# Side-chain swaps in a minibinder against a response regulator

The target is a response regulator from Albibacillus kandeliae.

Target sequence: MQIQRGTEFGEQLYLMRVLHVDDDEFIGELVRMSLVELGGFEVLQCTDGQSAISAVETFRPQVLLLDFNMPGMTGAEVLSAIREKAEFQDTPALFLTAICSDKLTEELAGLKVSKVITKPVDFIKLPEMVKEACKTRS

Starting binder sequence: SLKEAARIFLRRLKRSRGRSREEIMELFEEFERELEAEDEDGEEKEYFYQMAEQFFYVAEYIYLP

Predicted complex (target, then binder):
Amino acid sequence: MQIQRGTEFGEQLYLMRVLHVDDDEFIGELVRMSLVELGGFEVLQCTDGQSAISAVETFRPQVLLLDFNMPGMTGAEVLSAIREKAEFQDTPALFLTAICSDKLTEELAGLKVSKVITKPVDFIKLPEMVKEACKTRS
Amino acid sequence: SLKEAARIFLRRLKRSRGRSREEIMELFEEFERELEAEDEDGEEKEYFYQMAEQFFYVAEYIYLP
Repeated sequence: MQIQRGTEFGEQLYLMRVLHVDDDEFIGELVRMSLVELGGFEVLQCTDGQSAISAVETFRPQVLLLDFNMPGMTGAEVLSAIREKAEFQDTPALFLTAICSDKLTEELAGLKVSKVITKPVDFIKLPEMVKEACKTRS
Repeated sequence: SLKEAARIFLRRLKRSRGRSREEIMELFEEFERELEAEDEDGEEKEYFYQMAEQFFYVAEYIYLP
């Protein structure tokens, strides 16, 4: 929480906001180190789908990074619920998943997804993948 | 337990922001010693060794010039 403010110039940039949803706390910390420390993103970590849906209007993410297999709700169900809100209809979404299954393929059919990344991911390259997703709005 | 050792490691890592690279490296070395000292659950131990390796890899990249 260190803030450099009023130190002679106002060229400070705001951070791109990433909502990350994964029930594995260790994956969560790896993503945080990658995206915050290396990539300069602001990241909100949620460990379940309902928490993510509840947080989205306050956090206002610019990109979603979703696990698919989670207790209670799949990542596809989370994405659908978030995109029911007009503000987030076009929010880019990436999936970070252990397995690319037929169920995942079927549930993502008809959903606009920027990328499906299979674990293990190269966490050094993850920030670039997220930046690419933000550019595909066009 | 392995999971509890990993949680302690994560707690320490989260509090290490602003510390030197050497201090971060010591945290990883301590965590790896804890993993090596735990009993023989090979699948769980392997998961946490792989996780530790990924943490180390990312941390080194962050601190390289």

All structures and binding effects described here are computed predictions, and none has been measured.

## Trial 1: p.Met51Phe

The calculation is indifferent to p.Met51Phe, so the starting design remains the parent sequence, the one on which new swaps are made. Met51, in the binder's third helix, touches target Phe26, Ile27 and Leu30. Phenylalanine keeps Phe26 and Leu30 but misses Ile27, and binder Lys14 loses contact with target Glu29. Either nonpolar side chain seems acceptable on this hydrophobic patch.

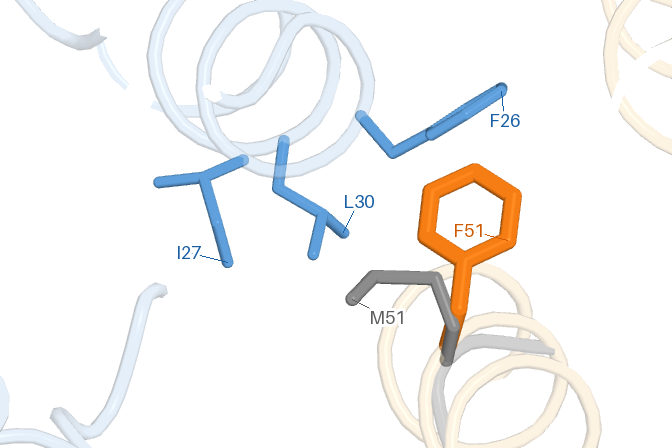
The p.Met51Phe swap beside target Phe26, Ile27 and Leu30, with the old side chain gray, the new one orange and target residues blue. Throughout, dashed lines are the polar contacts of just the one model drawn; only those that persist from model to model count as bonds in the text.

## Trial 2: p.Phe55Lys

The swap p.Phe55Lys is strongly disfavored by the calculation and is dropped. Binder Phe55, one turn further along helix 3, lies against target Phe26, Glu29, Leu30 and Met33. With lysine there, the binder cannot be placed reliably. Burying a charge among mostly nonpolar residues is the likely cost, even with a glutamate nearby.

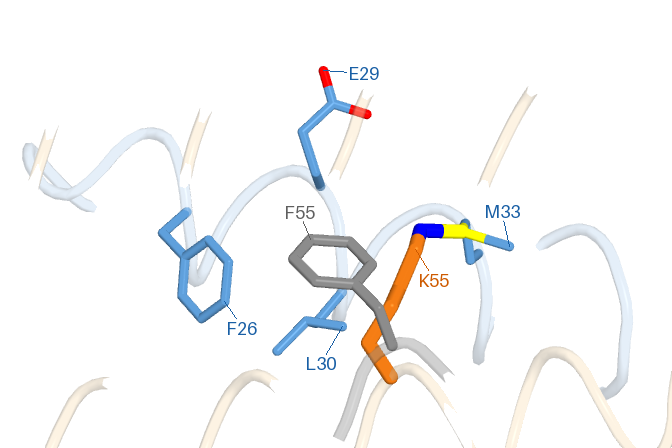
The p.Phe55Lys swap with target Phe26, Glu29, Leu30 and Met33.

## Trial 3: p.Tyr47His

The calculation disfavors p.Tyr47His, and tyrosine stays. Binder Tyr47, in helix 3, hydrogen-bonds to target Asp24, whereas histidine finds no lasting partner. Binder Met51 also slips off target Leu30. Histidine can form hydrogen bonds, but it probably lacks the reach of the tyrosine hydroxyl.

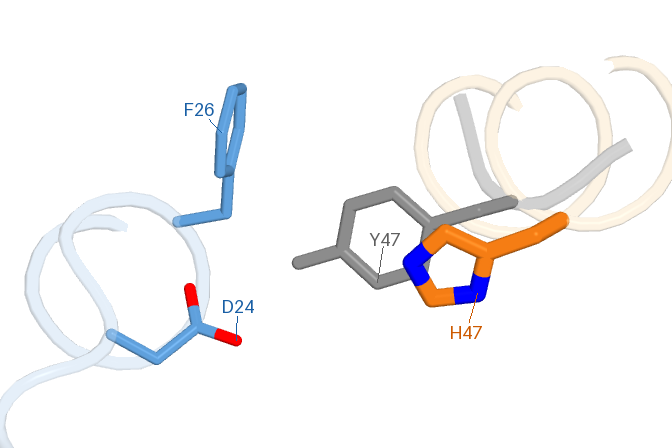
The p.Tyr47His swap near target Asp24 and Phe26.

## Trial 4: p.Gln54Ala + p.Phe55Met

Together, p.Gln54Ala + p.Phe55Met are favored, and both enter the parent sequence. In helix 3, Ala54 touches target Leu30 and Phe123 just as glutamine does. Met55 retains target Phe26 and Leu30 but gives up Glu29 and Met33. Elsewhere, binder Tyr63 settles against target Glu37 and hydrogen-bonds to it.

Alanine suits a helix and removes a polar group from nonpolar surroundings, while flexible methionine may fit more easily than a ring. Either could contribute, and neither is tested alone.

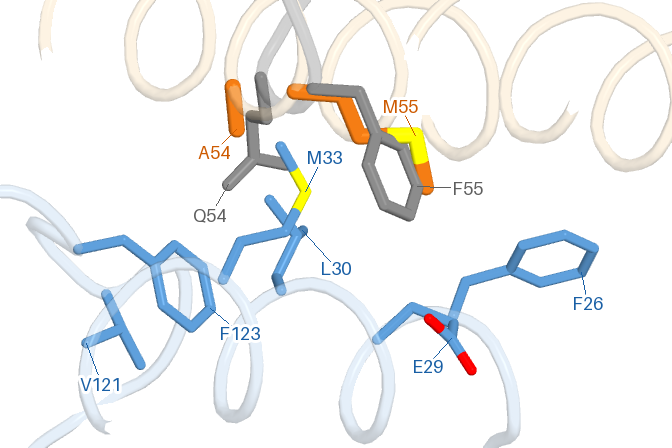
The p.Gln54Ala + p.Phe55Met swaps among target Phe26, Glu29, Leu30, Met33, Val121 and Phe123.

## Trial 5: p.Arg7Lys + p.Met55Asp

The pair p.Arg7Lys + p.Met55Asp is heavily disfavored and is discarded. In the parent sequence, Arg7 of helix 1 forms a salt bridge with target Glu25 and leans on Phe26, while binder Met55 covers target Phe26 and Leu30. The variant yields no trustworthy bound arrangement. A charge at position 55 is again a plausible cause, although the milder swap at position 7 may share the blame.

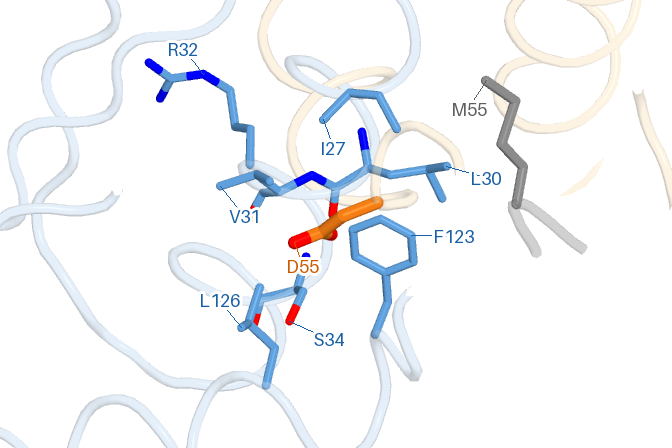
The p.Met55Asp swap, with the variant overlaid on the parent's pose, near target Ile27, Leu30, Val31 and Phe123.

## Trial 6: p.Lys14Asp

With p.Lys14Asp, the design is strongly disfavored, so lysine is retained. Binder Lys14, in helix 1, forms a salt bridge with target Glu29, and aspartate instead puts a negative charge beside that glutamate. Binder Tyr63 also loses its hold on target Glu37. The aspartate does pair with target Arg32, and binder Leu10 gains contact with target Phe26, but these gains apparently cannot offset turning an attraction into a repulsion.

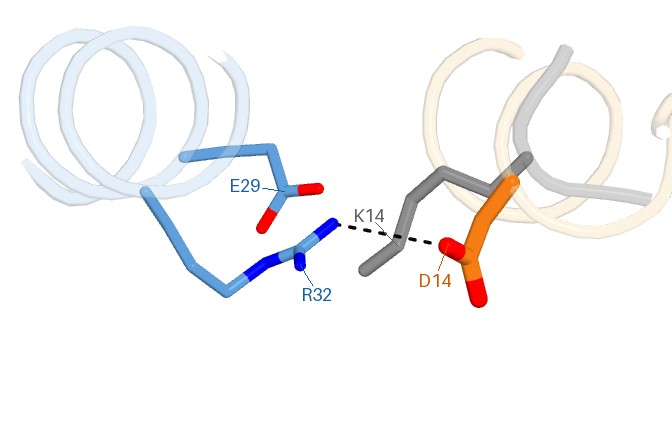
The p.Lys14Asp swap with target Glu29 and Arg32.

## Trial 7: p.Met51Trp

The calculation favors p.Met51Trp, which joins the parent sequence. Tryptophan keeps methionine's contacts with target Phe26 and Leu30, gives up Ile27, and adds a hydrogen bond to the Phe26 backbone. Around it, binder Met55 moves from target Phe26 to Met33, binder Tyr57 gains a hydrogen bond to target Asp122, and binder Tyr63 leaves target Glu37.

Since phenylalanine makes no difference in trial 1, aromatic character alone is an unlikely explanation. The indole's broader face and its NH donor may be what this site rewards.

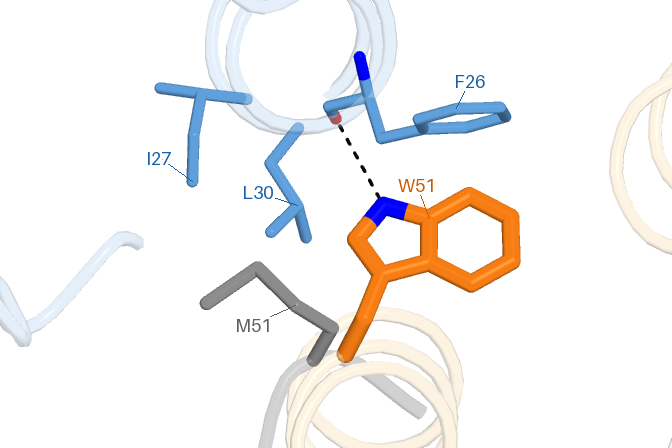
The p.Met51Trp swap against target Phe26, Ile27 and Leu30.

## Trial 8: p.Ala6Met + p.Phe28Leu

The combination p.Ala6Met + p.Phe28Leu is disfavored by a wide margin and is not kept. Binder position 6, in helix 1, touches target Phe26 with either side chain, and position 28, in helix 2, has no stable target contact in either form. Binder Trp51, however, loses both its contact and its hydrogen bond with target Phe26 and meets Ile27 and Phe123, while binder Met55 regains Phe26.

The larger Met6 may crowd the interface, or Leu28 may alter the binder's own core. This trial cannot separate the two.

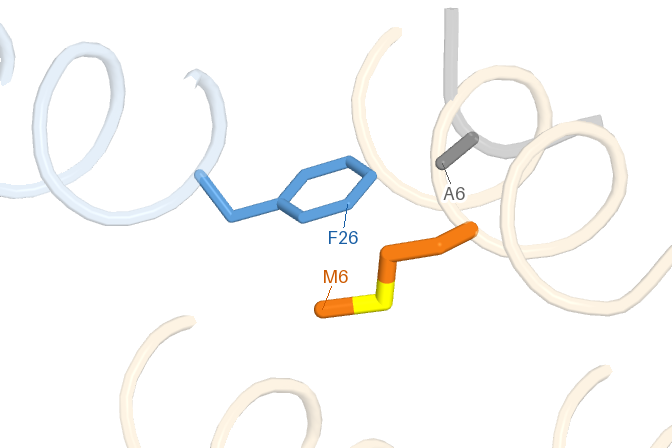
The p.Ala6Met swap next to target Phe26.

## Trial 9: p.Lys14Asn + p.Phe48Glu

The calculation strongly disfavors p.Lys14Asn + p.Phe48Glu, leaving the parent sequence unchanged. No dependable complex emerges, so only the old contacts offer clues. Neutral asparagine cannot replace the salt bridge from binder Lys14 to target Glu29. In helix 3, glutamate removes the Phe48 ring that rests on target Phe26 and brings negative charge toward an already acidic surface. Both could hurt.

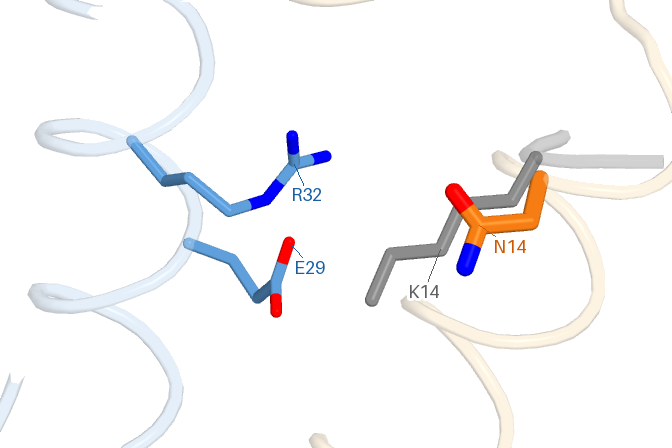
The p.Lys14Asn swap, with the variant overlaid on the parent's pose, beside target Glu29 and Arg32.

## Trial 10: p.Phe48Ala + p.Trp51Arg + p.Tyr57Arg

The triple swap p.Phe48Ala + p.Trp51Arg + p.Tyr57Arg is sharply disfavored and is set aside. Ala48 only grazes target Phe26. Arg51 touches target Phe26 and Ile27 but lacks tryptophan's backbone hydrogen bond and Leu30 contact. Arg57 loses the bond to target Asp122 and scarcely reaches Ile124. Binder Lys3 and Arg7 also come away from target Phe26, although binder Met55 gains it. Stripping these rings from helix 3 probably leaves the hydrophobic patch poorly covered.

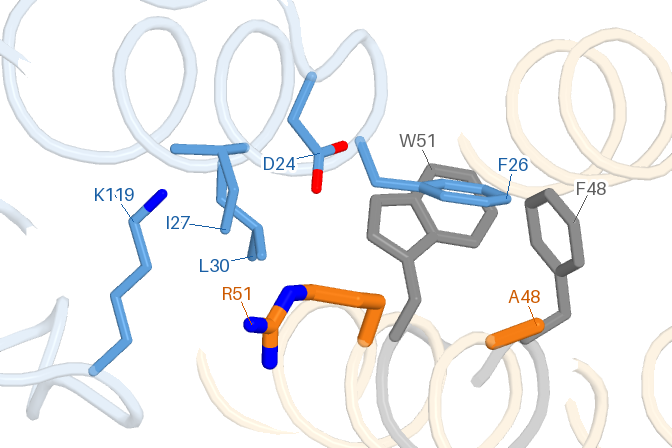
The p.Phe48Ala + p.Trp51Arg swaps with target Asp24, Phe26, Ile27, Leu30 and Lys119.

## Trial 11: p.Trp51Leu

On its own, p.Trp51Leu is disfavored, and tryptophan stays. Leucine still touches target Phe26, but without the backbone hydrogen bond or the Leu30 contact. Binder Met55 also loses target Met33, and binder Tyr57 its bond to target Asp122. Being hydrophobic seems insufficient to match tryptophan, which supports a role for its size and its donor group.

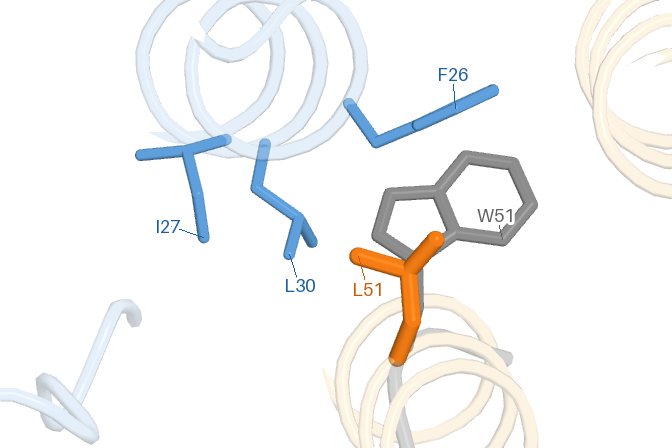
The p.Trp51Leu swap facing target Phe26, Ile27 and Leu30.

## Trial 12: p.Arg7Ala

The calculation disfavors p.Arg7Ala, so it is not carried forward. Binder Arg7 both pairs with target Glu25 and lies along target Phe26. Alanine loses the salt bridge and merely brushes the ring. No other contacts change, which suggests that the cost comes directly from the missing charge, the missing length or both.

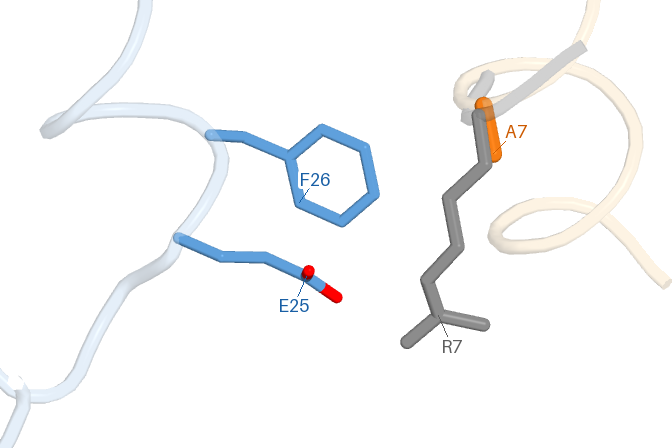
The p.Arg7Ala swap beside target Glu25 and Phe26.

## Trial 13: p.Tyr47His + p.Ile62Arg

Combining p.Tyr47His + p.Ile62Arg gives a disfavored design, and neither swap is kept. His47 hardly reaches target Asp24, losing tyrosine's hydrogen bond there and its contact with Phe26. Near the end of helix 3, Arg62 makes a salt bridge to target Glu37 but abandons isoleucine's contacts with target Met33 and Leu38. The bond from binder Tyr57 to target Asp122 goes too.

Because histidine alone is disfavored in trial 3, the arginine's own effect is unclear. Its new salt bridge does not rescue the pair.

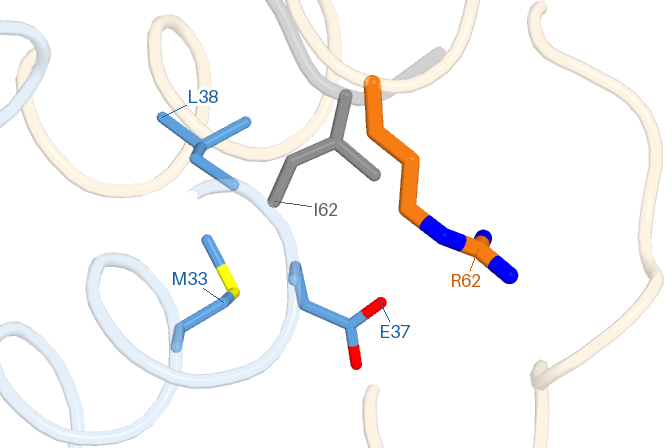
The p.Ile62Arg swap with target Met33, Glu37 and Leu38.

## Trial 14: p.Phe48Thr + p.Ala54Phe

The swaps p.Phe48Thr + p.Ala54Phe are strongly disfavored by the calculation and are dropped. In the parent sequence, Phe48 meets target Phe26 and Ala54 sits against target Leu30, but the variant's placement is too uncertain to interpret. Threonine may cover too little at one site, while phenylalanine may be too bulky for the other.

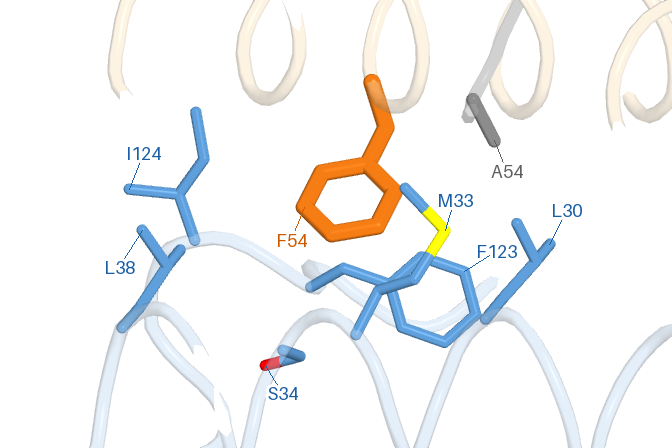
The p.Ala54Phe swap among target Leu30, Met33, Ser34, Leu38, Phe123 and Ile124.

## Trial 15: p.Glu23Val + p.Leu35Ile + p.Tyr61Lys

The set p.Glu23Val + p.Leu35Ile + p.Tyr61Lys is favored, and all three pass into the parent sequence. Binder positions 23 and 35 lie in helix 2 and have no persistent target contact before or after. In helix 3, Lys61 touches target Leu38 and Ile124 as tyrosine does, presumably through its hydrocarbon stem. Binder Tyr57 loses its hydrogen bond to target Asp122.

The contacts do not explain the gain. A less negative binder might suit this acidic site, but no single swap can be credited.

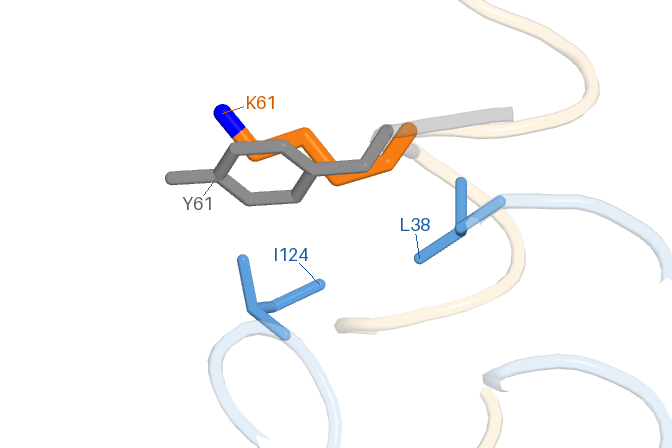
The p.Tyr61Lys swap alongside target Leu38 and Ile124.

## Trial 16: p.Leu10Phe

The calculation disfavors p.Leu10Phe, and leucine remains. Binder Leu10, in helix 1, rests against target Glu29. Phenylalanine keeps that contact and extends to target Met33, while binder Tyr47 gains target Phe26. However, the salt bridge between binder Lys14 and target Glu29 breaks. The added nonpolar contact appears to be worth less than the charge pair that is lost.

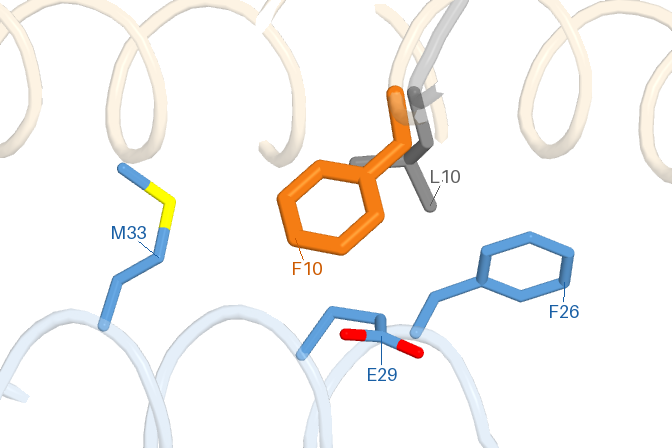
The p.Leu10Phe swap near target Phe26, Glu29 and Met33.

## Trial 17: p.Trp51Val + p.Ala54Val + p.Val58Tyr

Taken together, p.Trp51Val + p.Ala54Val + p.Val58Tyr are heavily disfavored and are discarded. Along helix 3, Val51 keeps target Phe26 and Leu30 without the hydrogen bond, position 54 moves from target Leu30 to Phe123, and position 58 trades target Met33 and Phe123 for Leu38.

The whole binder shifts. Its Arg7 loses the salt bridge to target Glu25, its Tyr47 the bond to Asp24, and its Ile62 the contact with Met33. New contacts from binder Lys3, Leu10 and Tyr47 to target Asp24, Met33 and Pro120, respectively, do not compensate. Redistributing bulk along the helix probably spoils its fit.

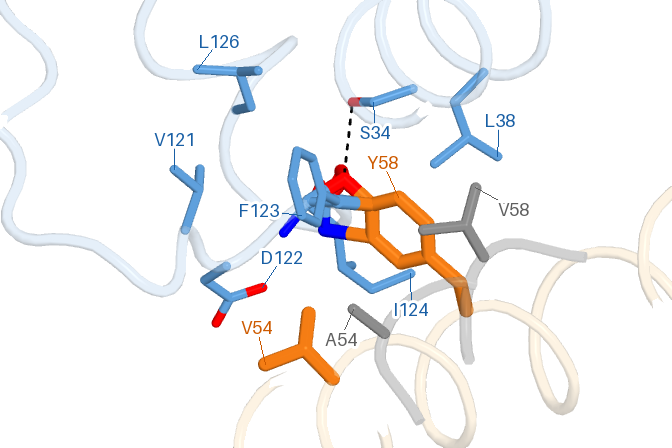
The p.Ala54Val + p.Val58Tyr swaps with target residues including Ser34, Leu38, Phe123 and Ile124.

## Trial 18: p.Tyr57Ala

The swap p.Tyr57Ala is neither favored nor disfavored, so the parent sequence keeps tyrosine. Binder Tyr57, in helix 3, lies against target Ile124, which alanine only skims. That contact seems to add little, and the earlier hydrogen bond to target Asp122 is already absent from this parent.

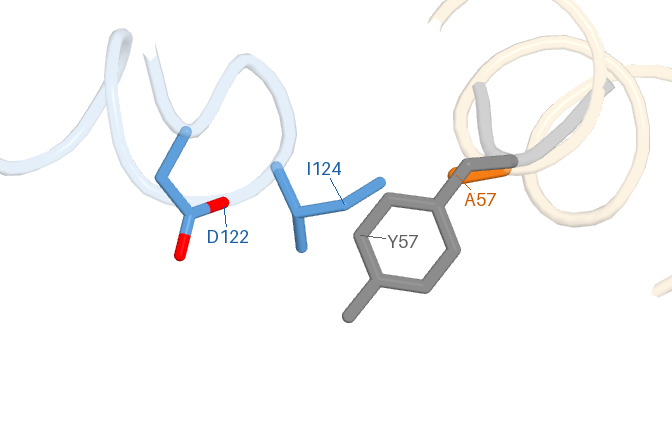
The p.Tyr57Ala swap beside target Asp122 and Ile124.

## The resulting design

The best design is the one from trial 15, which the calculation strongly favors over the start. It carries p.Glu23Val + p.Leu35Ile + p.Met51Trp + p.Gln54Ala + p.Phe55Met + p.Tyr61Lys, and its interface is predicted with confidence.

Final binder sequence: SLKEAARIFLRRLKRSRGRSREVIMELFEEFEREIEAEDEDGEEKEYFYQWAEAMFYVAEKIYLP

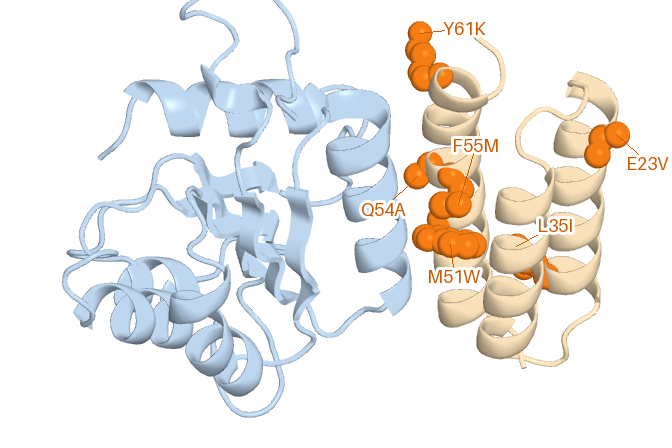
The whole final complex, with the target pale blue, the binder pale orange and side chains that differ from the start as orange spheres.

## What this target wants from a binder

The predictions favor a nonpolar helix face over target Phe26, Leu30, Met33, Leu38 and Phe123. The clearest preference is for tryptophan at binder position 51, which combines broad contact with a backbone hydrogen bond. Position 55 does well with an uncharged, hydrophobic side chain such as methionine. An aromatic ring at 48, small residues at 6 and 54, and branched nonpolar ones at 58 and 62 complete the favored surface, though the evidence for these comes only from combined swaps.

Around this patch, the predictions favor partners for the target's acidic residues: binder Arg7 for Glu25, Lys14 for Glu29 and Tyr47 for Asp24. Binder Arg17 pairs with target Glu37 but is untested. Position 57 tolerates alanine, and position 61 accepts lysine in combination with other swaps.

For predicted binding, the changes to avoid are a charge at 55, an acid at 14, shortening Arg7 to alanine or Tyr47 to histidine, and added bulk that disturbs an existing salt bridge or hydrogen bond.